The target is the HTH LytTR-type domain-containing protein from Enterobacterales.

Target sequence: MAESGFISLELSRSQAPVTISKTAILFAEADNDTPESTHLHCVGGITHTVNGVFNDIAELLPRFIKTHRRDNGQPAVAIHDWNVSYIEKGNDASAVVYFTESGSSITVRESYEDIIAKFHAL

Starting minibinder sequence: LTEKQFPAQDALQNEYAKIFSALRKDVNREFAGLSAVERSRILKRRAAGAFARYKRRLAEVRAAS

All structures and effects on binding described here are computed, and none has been measured.

## Variant 1: p.Ala17Tyr

Ala17, in the binder's first helix, rests against target Val53. The predicted effect of p.Ala17Tyr is a loss in affinity, so the starting sequence remains the working design. The variant cannot be placed reliably on the target, which suggests that this site has no room for an aromatic ring.

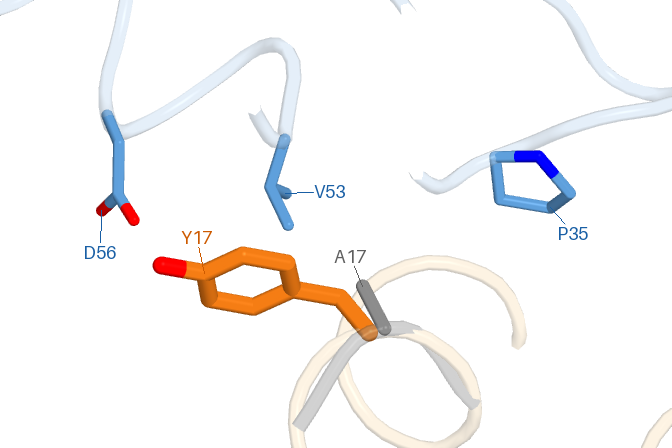
The p.Ala17Tyr variant is laid onto the earlier design's pose near target Pro35, Val53 and Asp56, with the old side chain gray, the new one orange and target residues blue. The close-ups each come from a single predicted structure, whose polar contacts are dashed; only those that persist from model to model count as bonds in the text.

## Variant 2: p.Phe6Leu/p.Ser40Gln

Binder Phe6 lies against target His68, Gln74 and Arg109, while Ser40, in the binder's second helix, grazes target Gln15. The p.Phe6Leu/p.Ser40Gln form is predicted to perform better than the working design, and both swaps are carried forward. Leu6 keeps the His68 and Arg109 contacts, and Gln40 packs against Gln15. Glutamine's longer reach may help, but neither swap is tested alone.

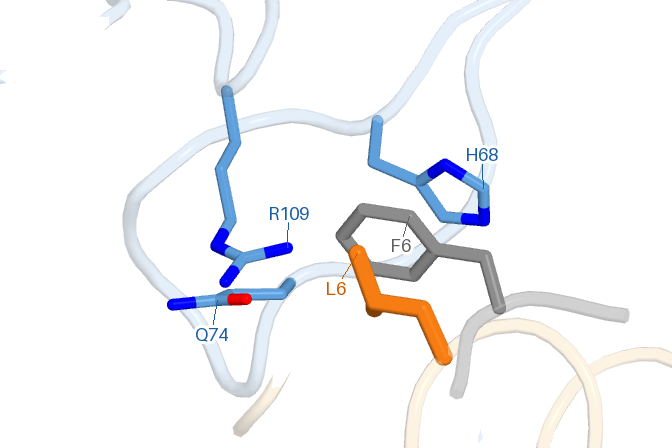
The p.Phe6Leu swap is shown with target His68, Gln74 and Arg109.

## Variant 3: p.Asp10Leu/p.Gln40Glu

Binder Asp10 hydrogen-bonds to target His68, and Gln40 contacts target Gln15. The model indicates that p.Asp10Leu/p.Gln40Glu greatly weakens the interface, and the pair is dropped. No dependable bound arrangement emerges. Leucine cannot supply the bond to histidine, although the new charge at position 40 may also contribute.

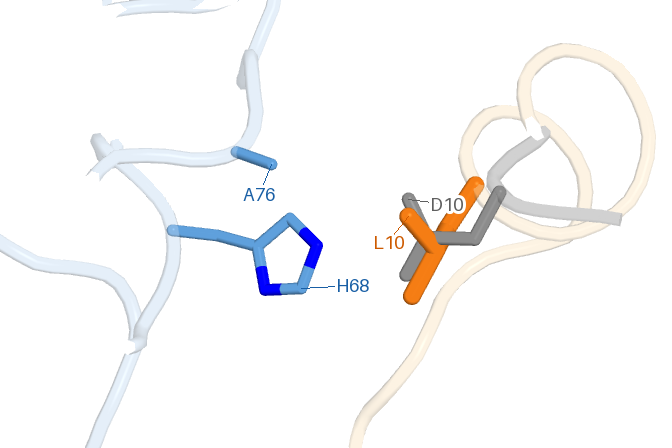
The p.Asp10Leu swap is shown with target His68 and Ala76.

## Variant 4: p.Gln9Ser

In the first helix, binder Gln9 touches target Asn32 and hydrogen-bonds to the backbone of target Gln74. Predicted binding worsens with p.Gln9Ser, so glutamine stays. Serine makes no lasting contact, probably because it is too short to reach either loop. A salt bridge gained between binder Arg24 and target Glu10 apparently does not compensate.

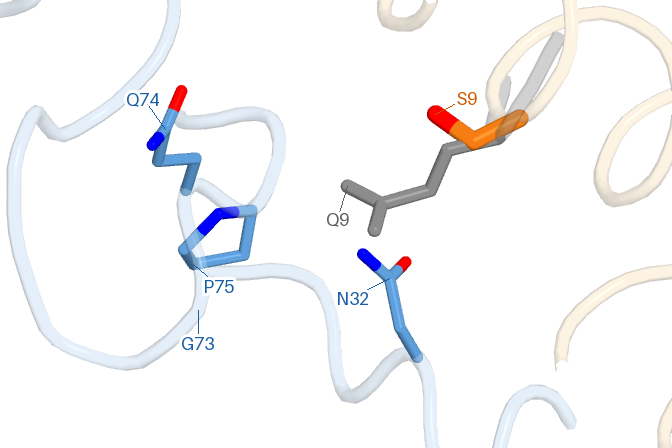
The p.Gln9Ser swap is shown with target Asn32, Gly73, Gln74 and Pro75.

## Variant 5: p.Phe20Lys

Further along the same helix, binder Phe20 leans on target Glu36. Should the binder carry p.Phe20Lys, its affinity is expected to fall sharply, and the swap is set aside. The modelled complex is uncertain. Lysine might seem a natural partner for glutamate, but the broad nonpolar ring probably matters more here than an opposite charge.

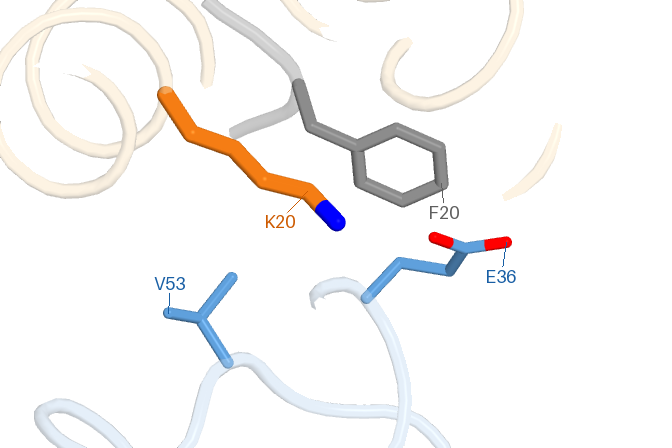
The p.Phe20Lys swap is shown with target Glu36 and Val53.

## Variant 6: p.Leu6Tyr/p.Gln40Ala

Binder Leu6 contacts target His68 and Arg109, and Gln40 meets target Gln15. With p.Leu6Tyr/p.Gln40Ala, the binder is predicted to hold the target less firmly, and neither swap is kept. Both new residues retain those partners, but the backbone of binder Leu1 loses its hydrogen bond to Arg109. That loss, or alanine's smaller surface, could account for the decline.

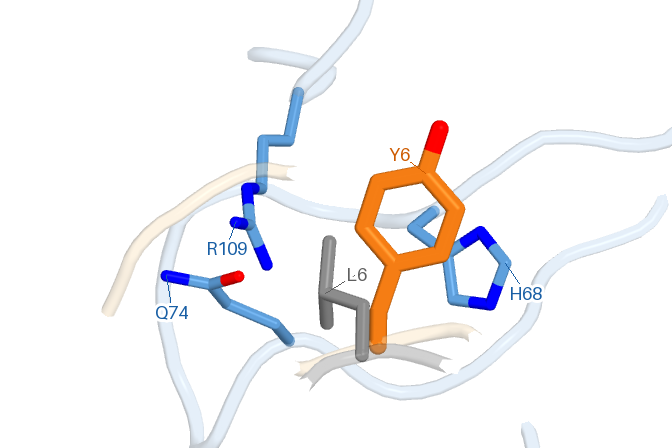
The p.Leu6Tyr swap is shown with target His68, Gln74 and Arg109.

## Variant 7: p.Gln13Tyr

Gln13, in the binder's first helix, hydrogen-bonds to target Asn32. The prediction for p.Gln13Tyr reads as a large gain in affinity, and the swap enters the working design. Tyr13 packs against target Pro35 and Phe54 and hydrogen-bonds to the backbone of both. Tyrosine probably suits this site because its ring covers nonpolar surface while its hydroxyl reaches main-chain partners. Elsewhere, binder Leu1 and Phe20 gain contacts with target Gln74 and Val53, respectively, and binder Ser21 forms a hydrogen bond with target Asp56.

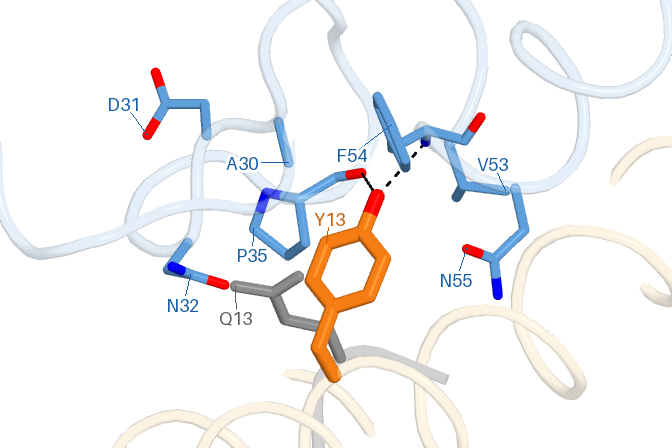
The p.Gln13Tyr swap is shown with target residues including Asn32, Pro35 and Phe54.

## Variant 8: p.Phe51Leu

Phe51, in the binder's second helix, sits against target Pro35. The p.Phe51Leu form is computed to perform on a par with the working design, which is left unchanged. Leucine touches the same proline, so a nonpolar side chain seems sufficient without a ring.

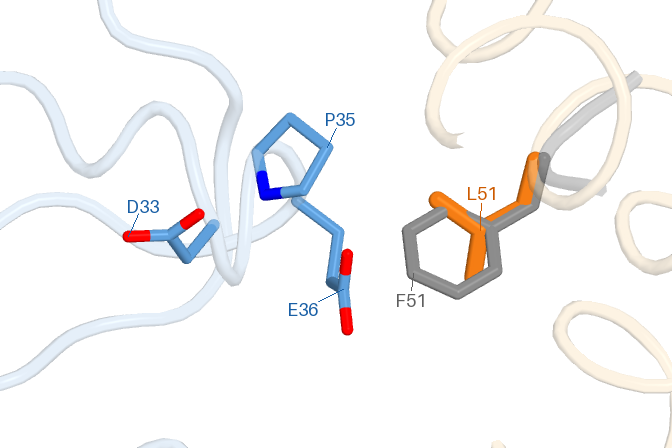
The p.Phe51Leu swap is shown with target Asp33, Pro35 and Glu36.

## Variant 9: p.Leu6Phe/p.Ala47Ser

Binder Leu6 touches target His68 and Arg109, whereas Ala47, in the second helix, has no consistent partner. According to the model, p.Leu6Phe/p.Ala47Ser strengthens the interface, and both swaps are adopted. Phe6 adds contact with target Gln74, Ser47 hydrogen-bonds to target Glu36, and binder Tyr13 now meets target Asn32. These gains appear to outweigh the hydrogen bonds lost from the backbone of binder Leu1 and Thr2 to Arg109, and from binder Gln9 to Gln74. The share due to each swap is unresolved.

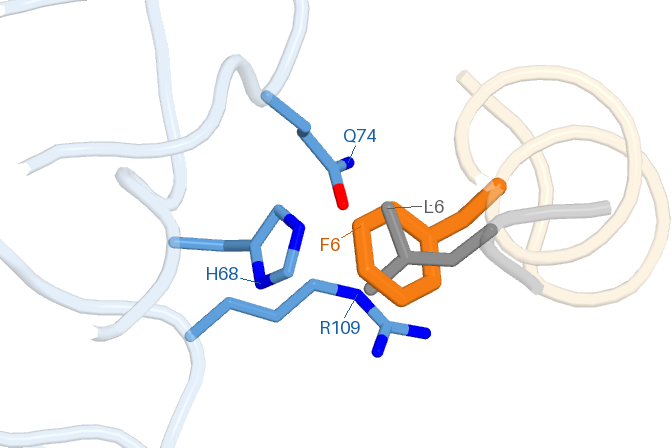
The p.Leu6Phe swap is shown with target His68, Gln74 and Arg109.

## Variant 10: p.Ala36Arg

Ala36, in the binder's second helix, only brushes target Glu10 and Gln15. Computed binding holds with p.Ala36Arg, which is not retained. Arginine lies along target Glu10, Gln15 and Pro17 and forms a salt bridge with Glu10. Binder Arg39 loses its own bridge to that glutamate, so one pairing probably just replaces another.

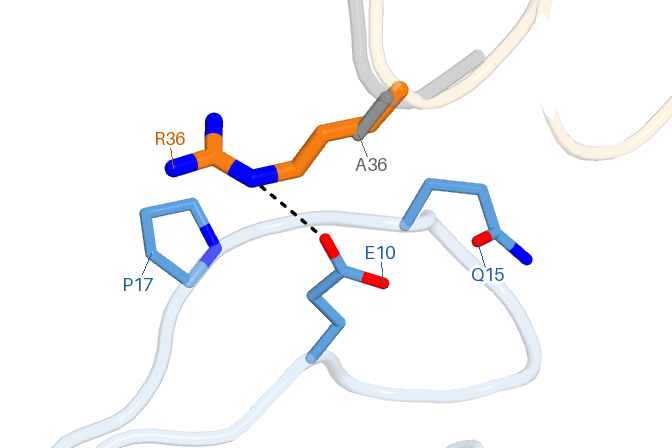
The p.Ala36Arg swap is shown with target Glu10, Gln15 and Pro17.

## Variant 11: p.Arg24Leu

Arg24, in the binder's first helix, rests on target Asn51. Should the binder carry p.Arg24Leu, its affinity is predicted to fall, so arginine stays. Leucine loses that contact and only skims target Asp56. A shorter, nonpolar side chain seems poorly matched to this polar patch.

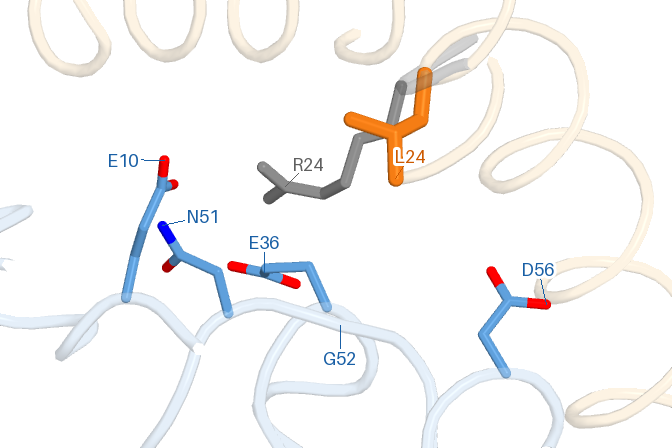
The p.Arg24Leu swap is shown with target Glu10, Glu36, Asn51, Gly52 and Asp56.

## Variant 12: p.Asn14His/p.Arg24Val

Binder Asn14 hydrogen-bonds to target Asn55, and Arg24 contacts target Asn51. With p.Asn14His/p.Arg24Val, the modelled binder grips the target less firmly, and the pair is discarded. His14 preserves the bond, but Val24 finds no stable partner. Binder Tyr16 gains contact with target Glu36, while Tyr13 loses its bond to target Pro35. Removing arginine is a plausible cause, given the preceding variant, though histidine may contribute.

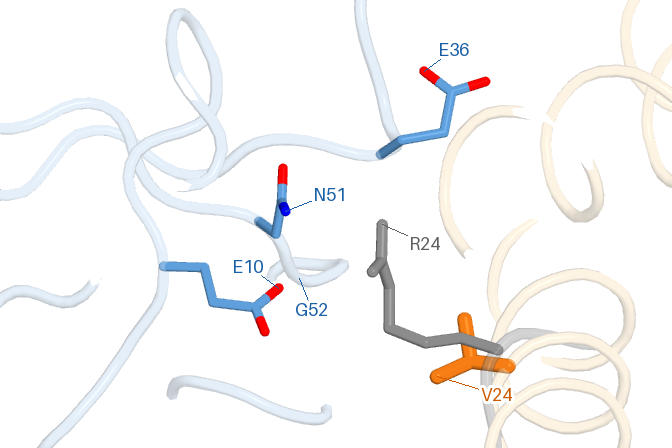
The p.Arg24Val swap is shown with target Glu10, Glu36, Asn51 and Gly52.

## Variant 13: p.Ala17Ser/p.Ala36Pro

Binder Ala17 meets target Val53, and Ala36 lightly touches target Glu10 and Gln15. The prediction for p.Ala17Ser/p.Ala36Pro amounts to no real difference, and both alanines remain. The new residues make the same contacts, although binder Tyr13 loses its bond to target Pro35. Serine is presumably small enough to fit where tyrosine is not tolerated.

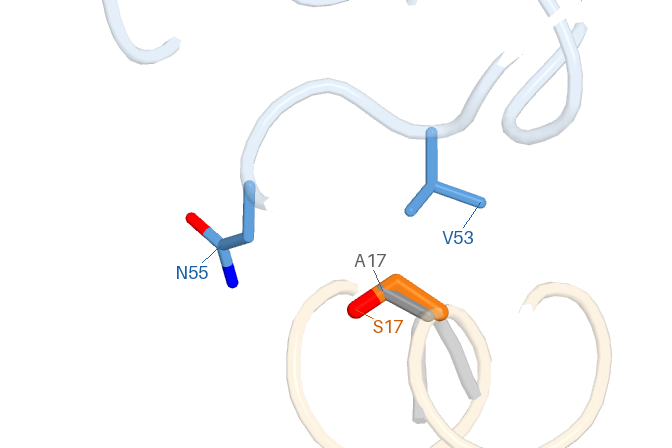
The p.Ala17Ser swap is shown with target Val53 and Asn55.

## Variant 14: p.Phe6Leu/p.Tyr13Ile

Binder Phe6 contacts target His68, Gln74 and Arg109, while Tyr13 nestles among target Ala30, Asn32, Pro35 and Phe54. The p.Phe6Leu/p.Tyr13Ile form is predicted to perform far worse than the working design and is dropped. Leu6 gives up Gln74, and Ile13 touches only Asn32, without tyrosine's backbone hydrogen bonds. Binder Gln9, Ser21 and Arg39 also lose interactions. Position 13 is the likelier cause, since earlier working designs accommodate Leu6.

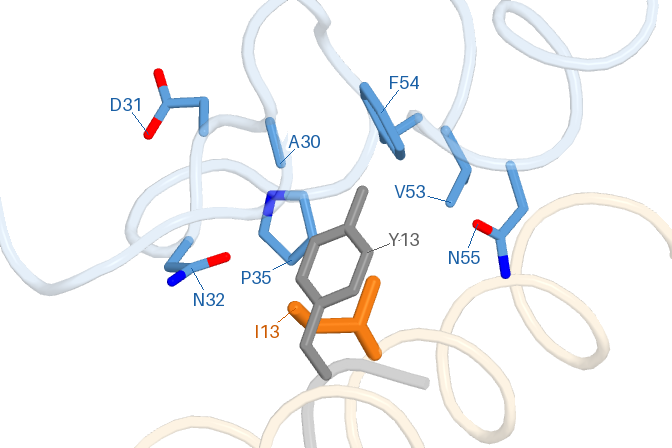
The p.Tyr13Ile swap is shown with target residues including Ala30, Asn32, Pro35 and Phe54.

## Variant 15: p.Tyr13Lys/p.Val37Glu

Binder Tyr13 bonds to the backbone of target Pro35 and Phe54, and Val37, in the second helix, abuts target Gln15. In the model, p.Tyr13Lys/p.Val37Glu severely weakens the interface, so neither swap is kept. No trustworthy placement is obtained. Lysine may bury a charge where the ring lay, but the effect of glutamate cannot be separated from this.

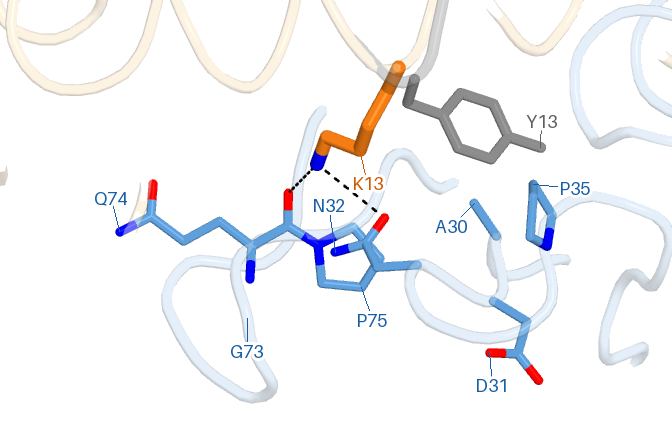
The p.Tyr13Lys swap is shown with target residues including Ala30, Asn32, Pro35 and Gln74.

## Variant 16: p.Phe6Arg/p.Gln40Ala

Binder Phe6 lies against target His68, Gln74 and Arg109, and Gln40 against target Gln15. Predicted binding worsens with p.Phe6Arg/p.Gln40Ala, and the working design stands. Ala40 still reaches Gln15, but Arg6 loses His68 and brings a positive charge close to Arg109. Binder Tyr13 also loses some contacts, and Arg24 replaces Arg39 in pairing with target Glu10. Charge repulsion is a plausible cause, although Ala40 also appears in variant 6 and may carry its own cost.

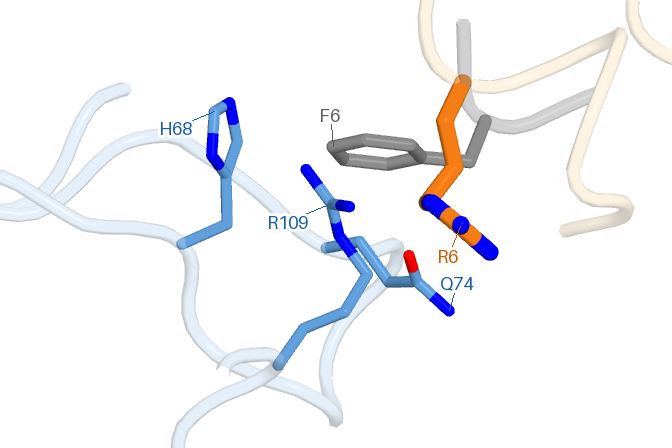
The p.Phe6Arg swap is shown with target His68, Gln74 and Arg109.

## Variant 17: p.Gln9Leu/p.Tyr54Ser

Binder Gln9 touches target Asn32 and bonds to the backbone of target Gly73. Tyr54, in the binder's second helix, packs against target Asn32 and Pro35 and bonds to the Asn32 backbone. Should the binder carry p.Gln9Leu/p.Tyr54Ser, its affinity is expected to fall steeply, and the pair is rejected. Neither replacement maintains contact, and binder Tyr13 loses its bond to Pro35. Together, the swaps probably strip away much of the support around the target's Asn32 loop.

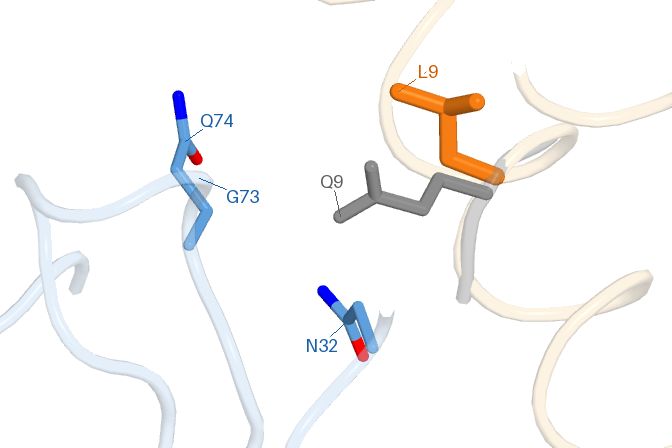
The p.Gln9Leu swap is shown with target Asn32, Gly73 and Gln74.

## Variant 18: p.Ser47Lys

Binder Ser47 hydrogen-bonds to target Glu36. With p.Ser47Lys, the binder is predicted to hold the target about as firmly, and serine is retained. Lysine forms a salt bridge with Glu36, while binder Asn14 loses its bond to target Asn55. These changes may offset each other, or either polar partner may serve the glutamate equally well.

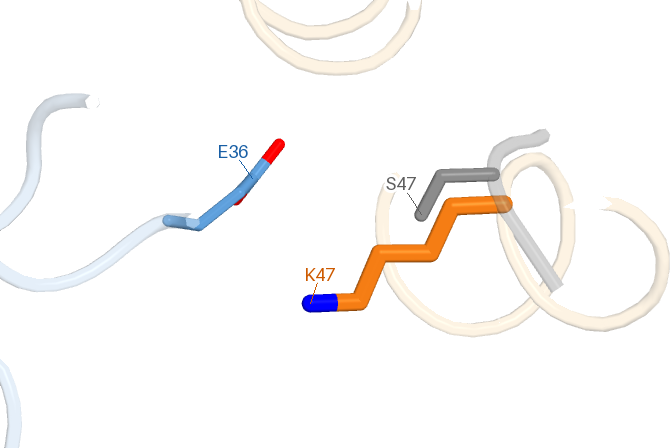
The p.Ser47Lys swap is shown with target Glu36.

## Variant 19: p.Glu3Leu/p.Phe51Leu

Glu3, in the binder's opening loop, forms a salt bridge with target Arg109, and Phe51 contacts target Pro35. The model suggests that p.Glu3Leu/p.Phe51Leu leaves the interface about as strong, and the pair is not adopted. Leu51 keeps the proline contact, whereas Leu3 scarcely reaches Arg109. The lost bridge may be worth little because it lies near a potentially mobile chain end.

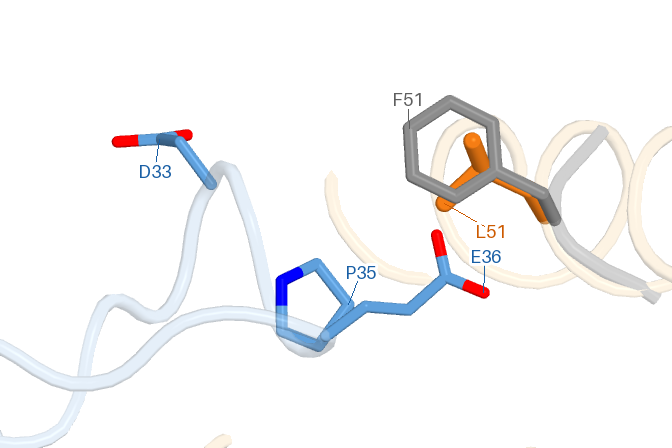
The p.Phe51Leu swap is shown with target Asp33, Pro35 and Glu36.

## What the predictions favor

The best design overall is variant 9, which differs from the start by p.Gln13Tyr/p.Ser40Gln/p.Ala47Ser. It is predicted to bind far better than the starting sequence, with a confidently modelled interface.

Final sequence: LTEKQFPAQDALYNEYAKIFSALRKDVNREFAGLSAVERQRILKRRSAGAFARYKRRLAEVRAAS

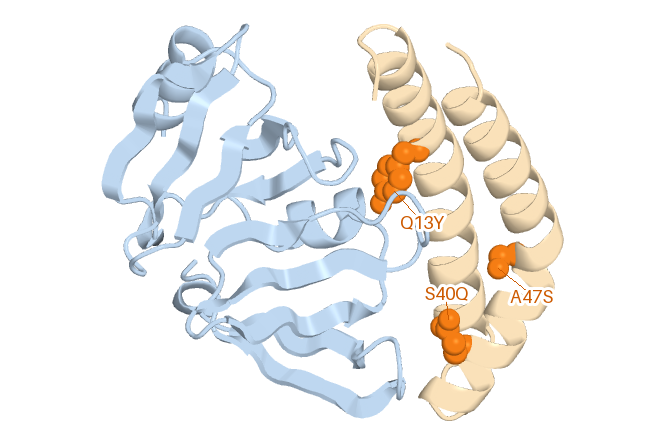
The whole final complex is shown with the target pale blue, the binder pale orange and the side chains that differ from the start as orange spheres.

Above all, the predictions favor tyrosine at binder position 13, where it combines ring packing with hydrogen bonds to the backbone of target Pro35 and Phe54. Nearby, they favor the long, polar Gln9 and, on evidence from a paired swap, Tyr54, both engaging target Asn32. Along the binder's first helix, they prefer phenylalanine or leucine at 6, a small residue at 17, phenylalanine at 20 and arginine at 24. Binder Asp10 facing target His68, Gln40 facing target Gln15, and serine or lysine at 47 facing target Glu36 also appear suitable, though their benefits are not isolated. Binder positions 3, 36 and 51 tolerate the replacements tried.

The predictions disfavor bulk at binder position 17, lysine at 20, shorter side chains at 9 and 24, and combinations that remove Tyr13 or place a positive charge beside target Arg109. New salt bridges alone bring no computed advantage, so close packing and hydrogen bonds to the target's backbone appear the better priority.